The target is the tetratricopeptide repeat group 5 domain-containing protein from bacteria.

Target sequence: MSNPYSIFDKAEQKRSLSKFLQAIPLYLEARRLSGIDDELKSACYFSLGDTYRMVGDFTKAGRCYTQSRKILLAMGDEMRALDAMVGLGLSLRATGEVRESLALFNKALKTYIKFNDKAGIAFTLWARSGALRLKGDLKAAIEGFKQAKKGFSGLRDKSGVGYCLTGLGGTSRVLGKYDDSKKYYTEANRLFTKLKDTFGVAYSYCGIANSMRMTGDFKGSLKFFNKAKTNYRKIGDKVSYAYTLWGEGTALQMLGKNKEALADFKEAQRLFKETRDRRGLIYCALSLGELECRRDLKKGSKAFGNALKKAQALGLGVEASYAKRLIDAARKDPGKIPMNLA

Starting minibinder sequence: SKEELEKEIDEITKEIIRYIEKEFGNSGRLYIRHYPNRFSFPLRDPNEINWEYFYLFGKHFLYRFRDKKEPKYQEAKKLILKFIALYEKLK

Structure prediction before any mutation:
Amino acid sequence: MSNPYSIFDKAEQKRSLSKFLQAIPLYLEARRLSGIDDELKSACYFSLGDTYRMVGDFTKAGRCYTQSRKILLAMGDEMRALDAMVGLGLSLRATGEVRESLALFNKALKTYIKFNDKAGIAFTLWARSGALRLKGDLKAAIEGFKQAKKGFSGLRDKSGVGYCLTGLGGTSRVLGKYDDSKKYYTEANRLFTKLKDTFGVAYSYCGIANSMRMTGDFKGSLKFFNKAKTNYRKIGDKVSYAYTLWGEGTALQMLGKNKEALADFKEAQRLFKETRDRRGLIYCALSLGELECRRDLKKGSKAFGNALKKAQALGLGVEASYAKRLIDAARKDPGKIPMNLA
Amino acid sequence: SKEELEKEIDEITKEIIRYIEKEFGNSGRLYIRHYPNRFSFPLRDPNEINWEYFYLFGKHFLYRFRDKKEPKYQEAKKLILKFIALYEKLK
Repeated sequence: MSNPYSIFDKAEQKRSLSKFLQAIPLYLEARRLSGIDDELKSACYFSLGDTYRMVGDFTKAGRCYTQSRKILLAMGDEMRALDAMVGLGLSLRATGEVRESLALFNKALKTYIKFNDKAGIAFTLWARSGALRLKGDLKAAIEGFKQAKKGFSGLRDKSGVGYCLTGLGGTSRVLGKYDDSKKYYTEANRLFTKLKDTFGVAYSYCGIANSMRMTGDFKGSLKFFNKAKTNYRKIGDKVSYAYTLWGEGTALQMLGKNKEALADFKEAQRLFKETRDRRGLIYCALSLGELECRRDLKKGSKAFGNALKKAQALGLGVEASYAKRLIDAARKDPGKIPMNLA
Repeated sequence: SKEELEKEIDEITKEIIRYIEKEFGNSGRLYIRHYPNRFSFPLRDPNEINWEYFYLFGKHFLYRFRDKKEPKYQEAKKLILKFIALYEKLK
């Protein structure tokens, strides 16, 4: 029978190959067998936090980081405890607790700077820039991702550079700079391919597809949505897979393939409900509303209004803006719908 | 030379890892193999050593175990200080 350290090593091996669903039960078993071994137990919780984040279970990720941080503080390991706090911030960011995540990132950043911890600084700048993007502070997010990218370059951390490039790509698309978005995601995809990072490859393929969709190359985008889906199925990330289905559905809708688009939006909606992704549900509501406008303009417009209220209640300024534009189009010029806004 | 310095850094890095694995058992092995790659983006080769991250690990080790007097900690600190000095010449 393997000792719990050997089980942990097996979990690390699975995670390094992007086999996240296989790693989780191994980390859980190693943690169960850790007993009073706080070094192993805190490592299990930290790695579980990382792994749950990768499969989109942000609630479990947050709980795991909280436990890891508690143990690390009791061990006197201030710097690893700070790392766990940043992980908690990432979990809060993903569940829509943007203000709390920013507070944690700012607190962590002060301490990393005090200790001249260049890795902590770069990672926290990357994490904070993602929260700034969600808040709608897009210019600050761009600057933060560039600063983080420079930090990771100085650390010779190609993986960190890649994830800064995806942040730049996503933020550029929201800014309407679609050519920049495609360039950033393409560069990231090359880097992730060399690194054999299955999640990064999927994420950047989805980004390329979305940039192509936004420039009107709907047929070309479908190829890249398929590449993203193939890679996401390898790792079981329900949230990222759902956003990919939504993007593919939008491209199909613009091609007039409304039955296929509906199937994609419905499956994405089911996955977003299951994972409690409130932002994703707003996107699905808007797209389903666009399809409904073909049959019943009043019903479609009502769906946009409901989505607007939900986006406003959550402080989601970008999504509220999209809902407002659809409401205006439904009133003034329904022939513009579907609008391919996001 | 730069090439000779890089070889020395590679050798001392491996020596530190072997020493900690031998003298600190499973918890030491987990610490030295896990902690230098602290910020785990989705994929990281656990057998690849990034000297910038190992440098930060070394400084954190010296800080965390600053009050430990046992011979194994003193030897680990000595080896880590040697790595730090060599890597600072390279930079």

All structures and outcomes here came from computational prediction, and none was tested experimentally.

## Design 1: Y35V

Y35V ranked about level with the starting binder, the initial reference, which stayed in place. Valine lay against the target's Arg80 as tyrosine had, so the ring seemed dispensable there. Elsewhere, binder Arg44 gained a salt bridge to target Asp157.

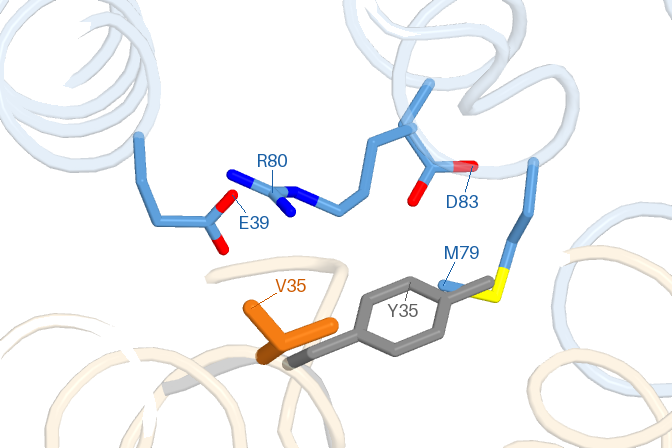
Y35V near target Glu39, Met79, Arg80 and Asp83, with the old side chain gray, the new one orange and target residues blue. Each close-up shows one of several predicted models, with close polar atoms joined by dashes; the discussion ignores those that don't recur across predictions.

## Design 2: N26V/R29Y

N26V/R29Y was computed to be unfavorable. Val26 kept the asparagine's contact with target Tyr5, but Tyr29 found no lasting partner where arginine had formed a salt bridge with target Asp9. The binder shifted, and its Arg38 lost a bridge to target Asp83. Removing the charge at 29 was a plausible cause, though the mutations were not separated.

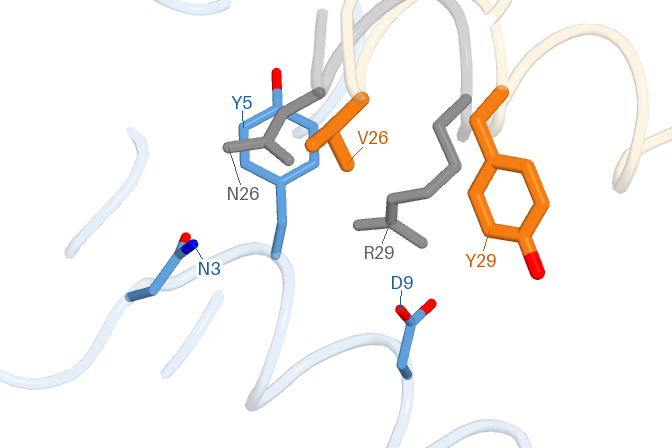
N26V/R29Y beside target Asn3, Tyr5 and Asp9.

## Design 3: R29M/R38G

R29M/R38G gave a large predicted loss. Binder Arg29 had paired with target Asp9, and loop residue Arg38 with target Asp83 and Asp117. Neither replacement engaged the target consistently, and the binder moved. These carboxylates probably needed positive partners, and glycine may also have loosened the loop.

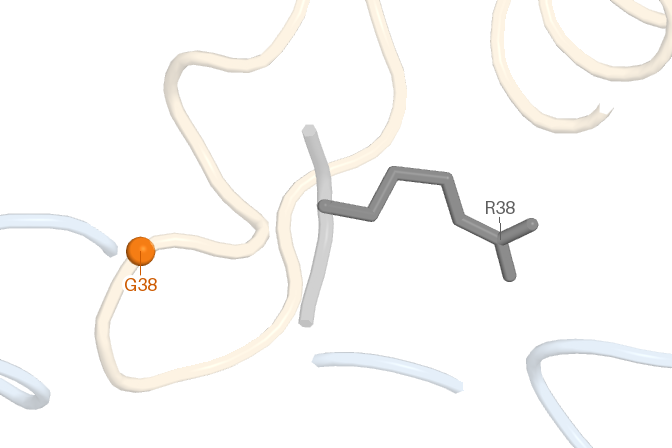
R38G, with the old binder laid onto the new pose and no target residue near enough to draw.

## Design 4: L30F/R64E

L30F/R64E ranked far lower than the reference. In the binder's second helix, Phe30 met the same target residues as leucine: Tyr5, Phe8, Glu39, Leu40 and Ala43. In the third, Glu64 gave up the arginine's salt bridges to target Glu39 and Asp77. Placing an acid among acids looked the likelier problem, although the bulkier ring could have contributed.

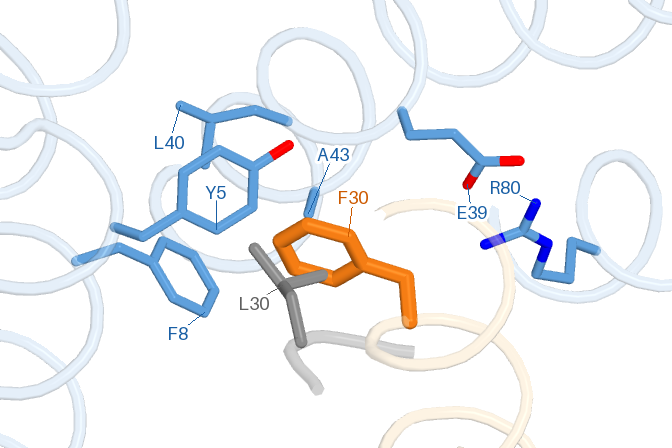
L30F among target Tyr5, Phe8, Glu39, Leu40, Ala43 and Arg80.

## Design 5: R29K/L43A

With R29K/L43A the ranking hardly moved, and the reference was retained. Lys29 preserved the bridge to target Asp9, suggesting that either positive side chain could serve. In the binder's loop, Ala43 still touched target Asp197 but gave up the leucine's contacts with target Ser16 and Lys196, at no evident net cost.

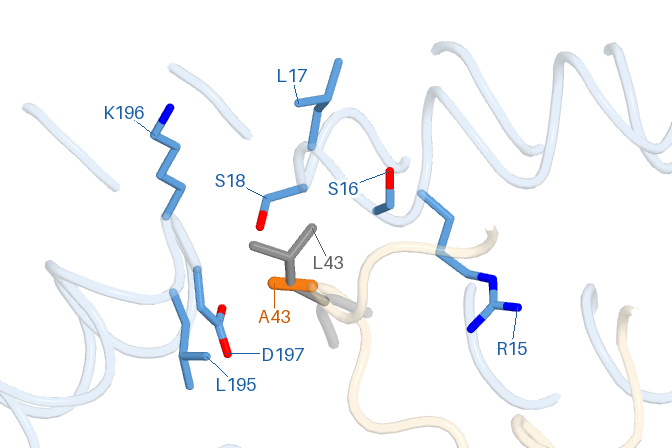
L43A near target Ser16, Lys196 and Asp197.

## Design 6: L30I/P42H

L30I/P42H was predicted to destabilize the complex severely, and the binder could not be placed reliably. Its Leu30 had nestled by target Tyr5 and Phe8, and its Pro42 against target Phe20, Met54, Tyr163 and Phe199. Isoleucine's early branch or histidine's larger polar ring might have fitted these hydrophobic surfaces poorly, but the two effects could not be distinguished.

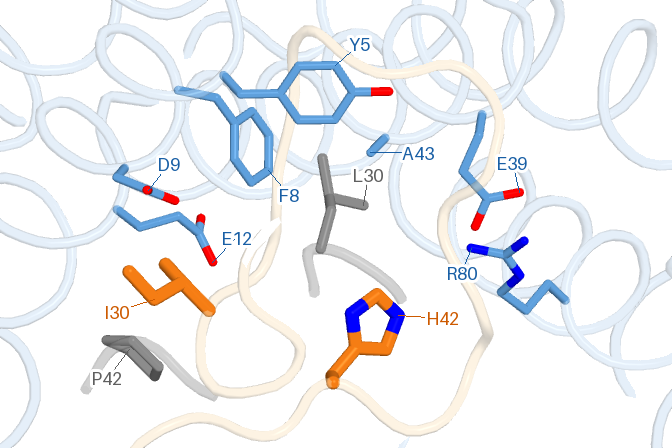
L30I/P42H laid onto the earlier pose, with target Tyr5, Phe8, Glu39 and Ala43 among the residues drawn.

## Design 7: R29T/R64V

R29T/R64V also brought a large predicted loss, with no trustworthy binding arrangement. Short, neutral side chains could not replace the arginines' salt bridges, from binder position 29 to target Asp9 and from 64 to target Glu39 and Asp77. Losing both anchors probably explained the result.

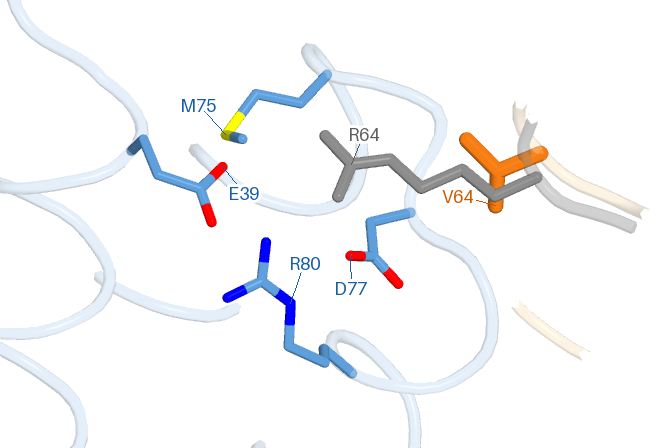
R64V laid onto the earlier pose, near target Glu39, Met75, Asp77 and Arg80.

## Design 8: F39R

F39R was computed to be roughly neutral and was not carried forward. Binder Phe39 had rested against target Asp83, Tyr112, Ala119, Gly120 and Phe123. Arginine let go of Tyr112 and Gly120 but kept the rest and formed a salt bridge with Asp83. That bridge may have offset the lost packing, which included binder Pro42's contacts with target Tyr163 and Phe199.

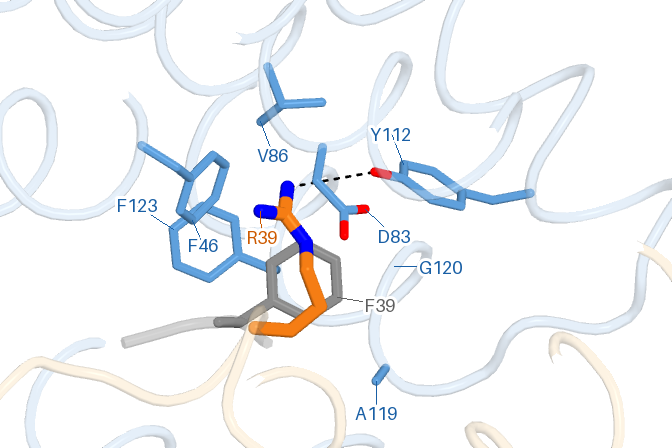
F39R among target Asp83, Tyr112, Ala119, Gly120 and Phe123.

## Design 9: R29E

R29E was computed to be strongly unfavorable, leaving the binder's position uncertain. Where arginine had paired with target Asp9, glutamate would be expected to repel it. This single mutation, together with the tolerated lysine, argued for a positive charge at binder position 29.

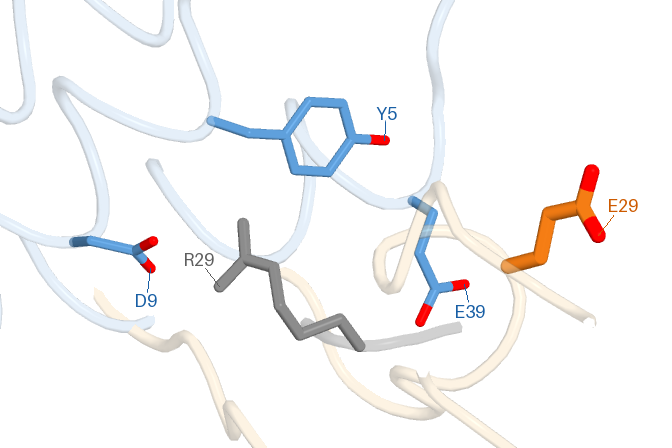
R29E laid onto the earlier pose, beside target Tyr5, Asp9 and Glu39.

## Design 10: S27W

S27W produced no clear predicted gain or loss, so the reference stood. Tryptophan kept the serine's contact with target Glu39 and also reached target Tyr5. There was apparently room for a large ring here, but little reward for it.

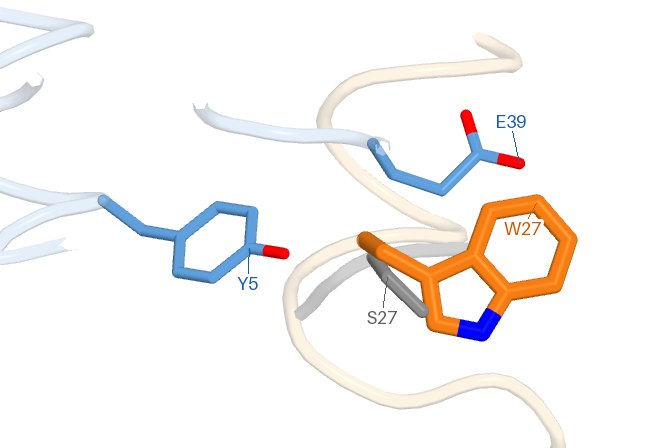
S27W next to target Tyr5 and Glu39.

## Design 11: F39I

F39I ranked far lower, and no dependable model of the complex emerged. Hydrophobicity alone seemed insufficient at this binder position. Phenylalanine and arginine both have reach and a flat end, and both had contacted target Asp83, Ala119 and Phe123. The shorter, branched isoleucine may have been unable to span that surface.

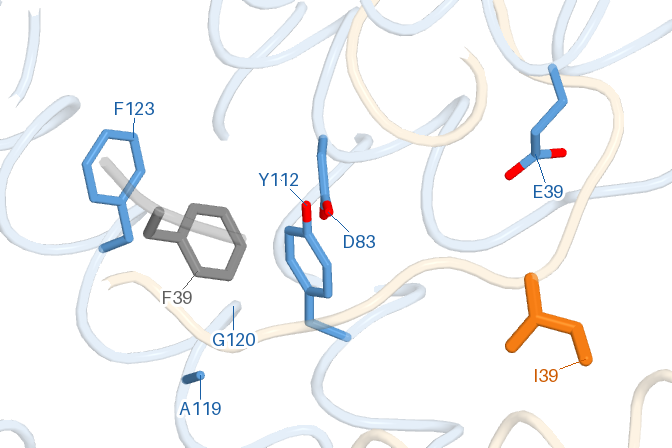
F39I laid onto the earlier pose, near target Asp83, Tyr112, Ala119 and Phe123.

## Design 12: Y35E/Y63F

Y35E/Y63F came out as a predicted loss. Glu35 remained against target Arg80 without forming a salt bridge. Phe63 kept the contact with target Phe115 but lacked the hydroxyl that had hydrogen-bonded to target Glu78. Either that missing bond or the new negative charge could have been responsible.

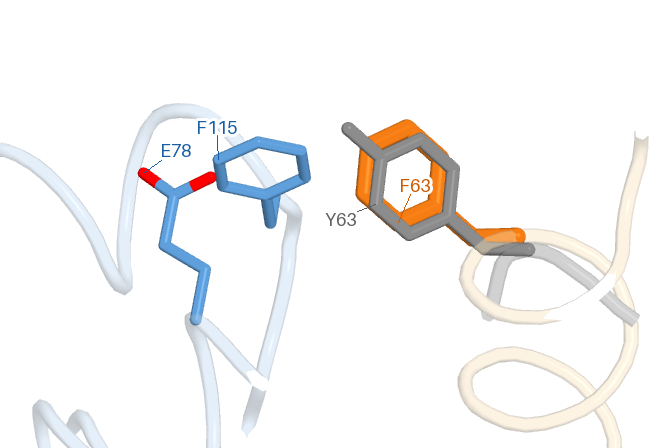
Y63F beside target Glu78 and Phe115.

## Design 13: L43G

L43G was predicted to stabilize the complex and became the new reference. Binder Leu43 had leaned on target Ser16, Lys196 and Asp197, whereas glycine only grazed Ser16 and Asp197, so contacts did not explain the gain. Since alanine, alongside R29K, had made no clear difference, the benefit may have come from glycine's backbone freedom more than from simply removing bulk.

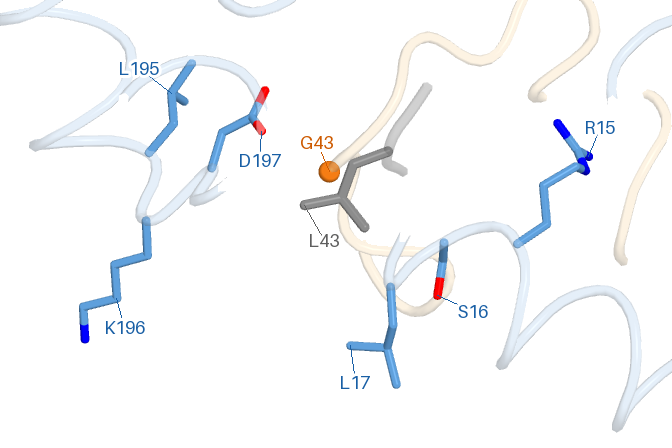
L43G near target Ser16, Lys196 and Asp197.

## Design 14: Y53L/R64L

Added to the L43G reference, Y53L/R64L was computed to be highly unfavorable. Binder Tyr53 had lain against target Ala119, Leu155 and Asp157, hydrogen-bonding to the last; leucine retained only Leu155. Leu64 still touched target Asp77 but could not form a salt bridge. Both mutations thus deprived a carboxylate of its partner, and either may have been costly.

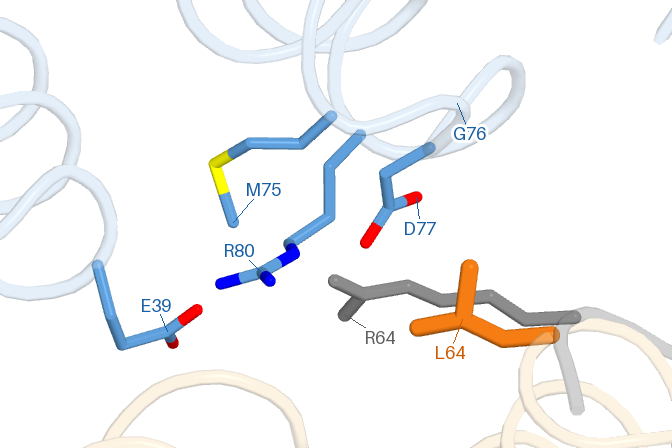
R64L near target Glu39, Met75, Asp77 and Arg80.

## Design 15: H34V/F41Y

H34V/F41Y ranked lower than the reference. Val34 stayed against target Phe8 but lost the histidine's hydrogen bonds to target Asp9 and Glu12. Tyr41 kept the phenylalanine's contacts with target Phe123, Gly160 and Tyr163, but not with Trp126, Phe152 or Ser159. The added hydroxyl may have suited this largely aromatic pocket poorly, though the lost hydrogen bonds were an equally possible cause.

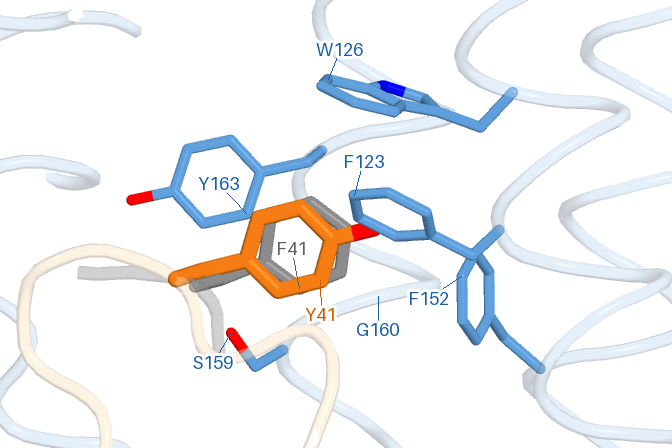
F41Y among target Phe123, Trp126, Phe152, Ser159, Gly160 and Tyr163.

## Design 16: P36L/P42S

P36L/P42S gave a predicted gain and was adopted as the reference. Binder position 36 made no persistent target contact before or after, but replacing proline may have steadied the second helix. Along that helix, Arg33 gained a salt bridge to target Glu12, while His34 left target Phe8 and Glu12 for Phe46 and Arg80.

In the loop, Ser42 traded the proline's contacts with target Met54, Tyr163 and Phe199 for one with Phe20 and a hydrogen bond to Asp197. A small hydrogen-bond donor may have fitted where the larger histidine did not, although neither P36L nor P42S was tested alone.

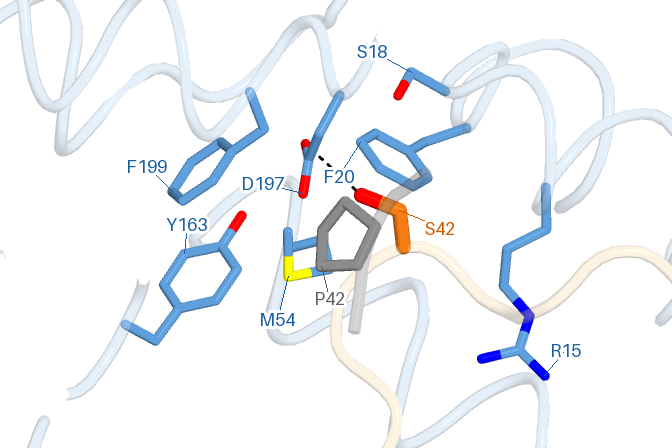
P42S near target Phe20, Met54, Tyr163, Asp197 and Phe199.

## Design 17: D45N/L56M

D45N/L56M left the predicted stability essentially unchanged and was not kept. Asn45, like the aspartate, only brushed target Ser16. Met56 maintained the leucine's contact with target Asp117 but lost Ala119. These conservative changes seemed to be tolerated without adding anything.

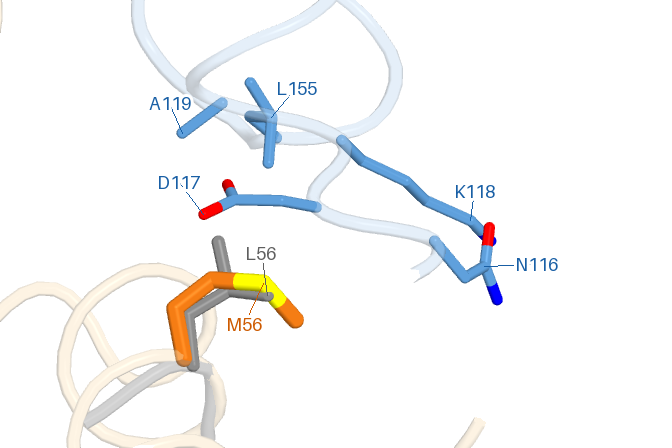
L56M near target Asp117, Lys118 and Ala119.

## What the predictions favored

The best binder was design 16, carrying P36L/P42S/L43G, and it ranked far higher than the start, with a confidently predicted interface.

Final sequence: SKEELEKEIDEITKEIIRYIEKEFGNSGRLYIRHYLNRFSFSGRDPNEINWEYFYLFGKHFLYRFRDKKEPKYQEAKKLILKFIALYEKLK

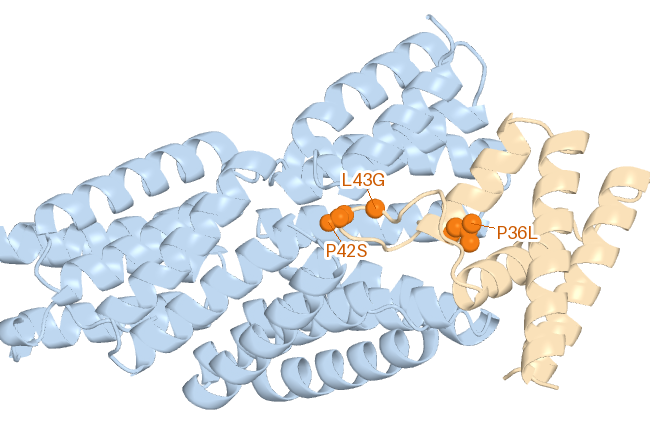
The final complex, with the target pale blue, the binder pale orange and side chains that differ from the start as orange spheres.

The predictions favored positive binder side chains opposite the target's acids: arginine or lysine at 29 for Asp9, and arginine at 38 for Asp83 and Asp117 and at 64 for Asp77. Every design that neutralized or reversed one of these charges ranked lower, though only position 29 was tested alone.

Shape appeared to matter on the hydrophobic surfaces. The preferred binder kept Leu30 against target Tyr5 and Phe8, and Phe41 against target Phe123, Trp126 and Tyr163. Position 39 accepted phenylalanine or arginine, but not isoleucine. Paired mutations also cautioned against stripping the polar groups from binder His34, Tyr53 and Tyr63.

The predicted gains came from in and just before the binder's loop: glycine at 43, and serine at 42 facing target Asp197 together with leucine for proline at 36. Extra bulk at 27 earned nothing. Above all, the predictions favored keeping the salt bridges and aromatic packing intact and avoiding negative charge opposite the target's carboxylates.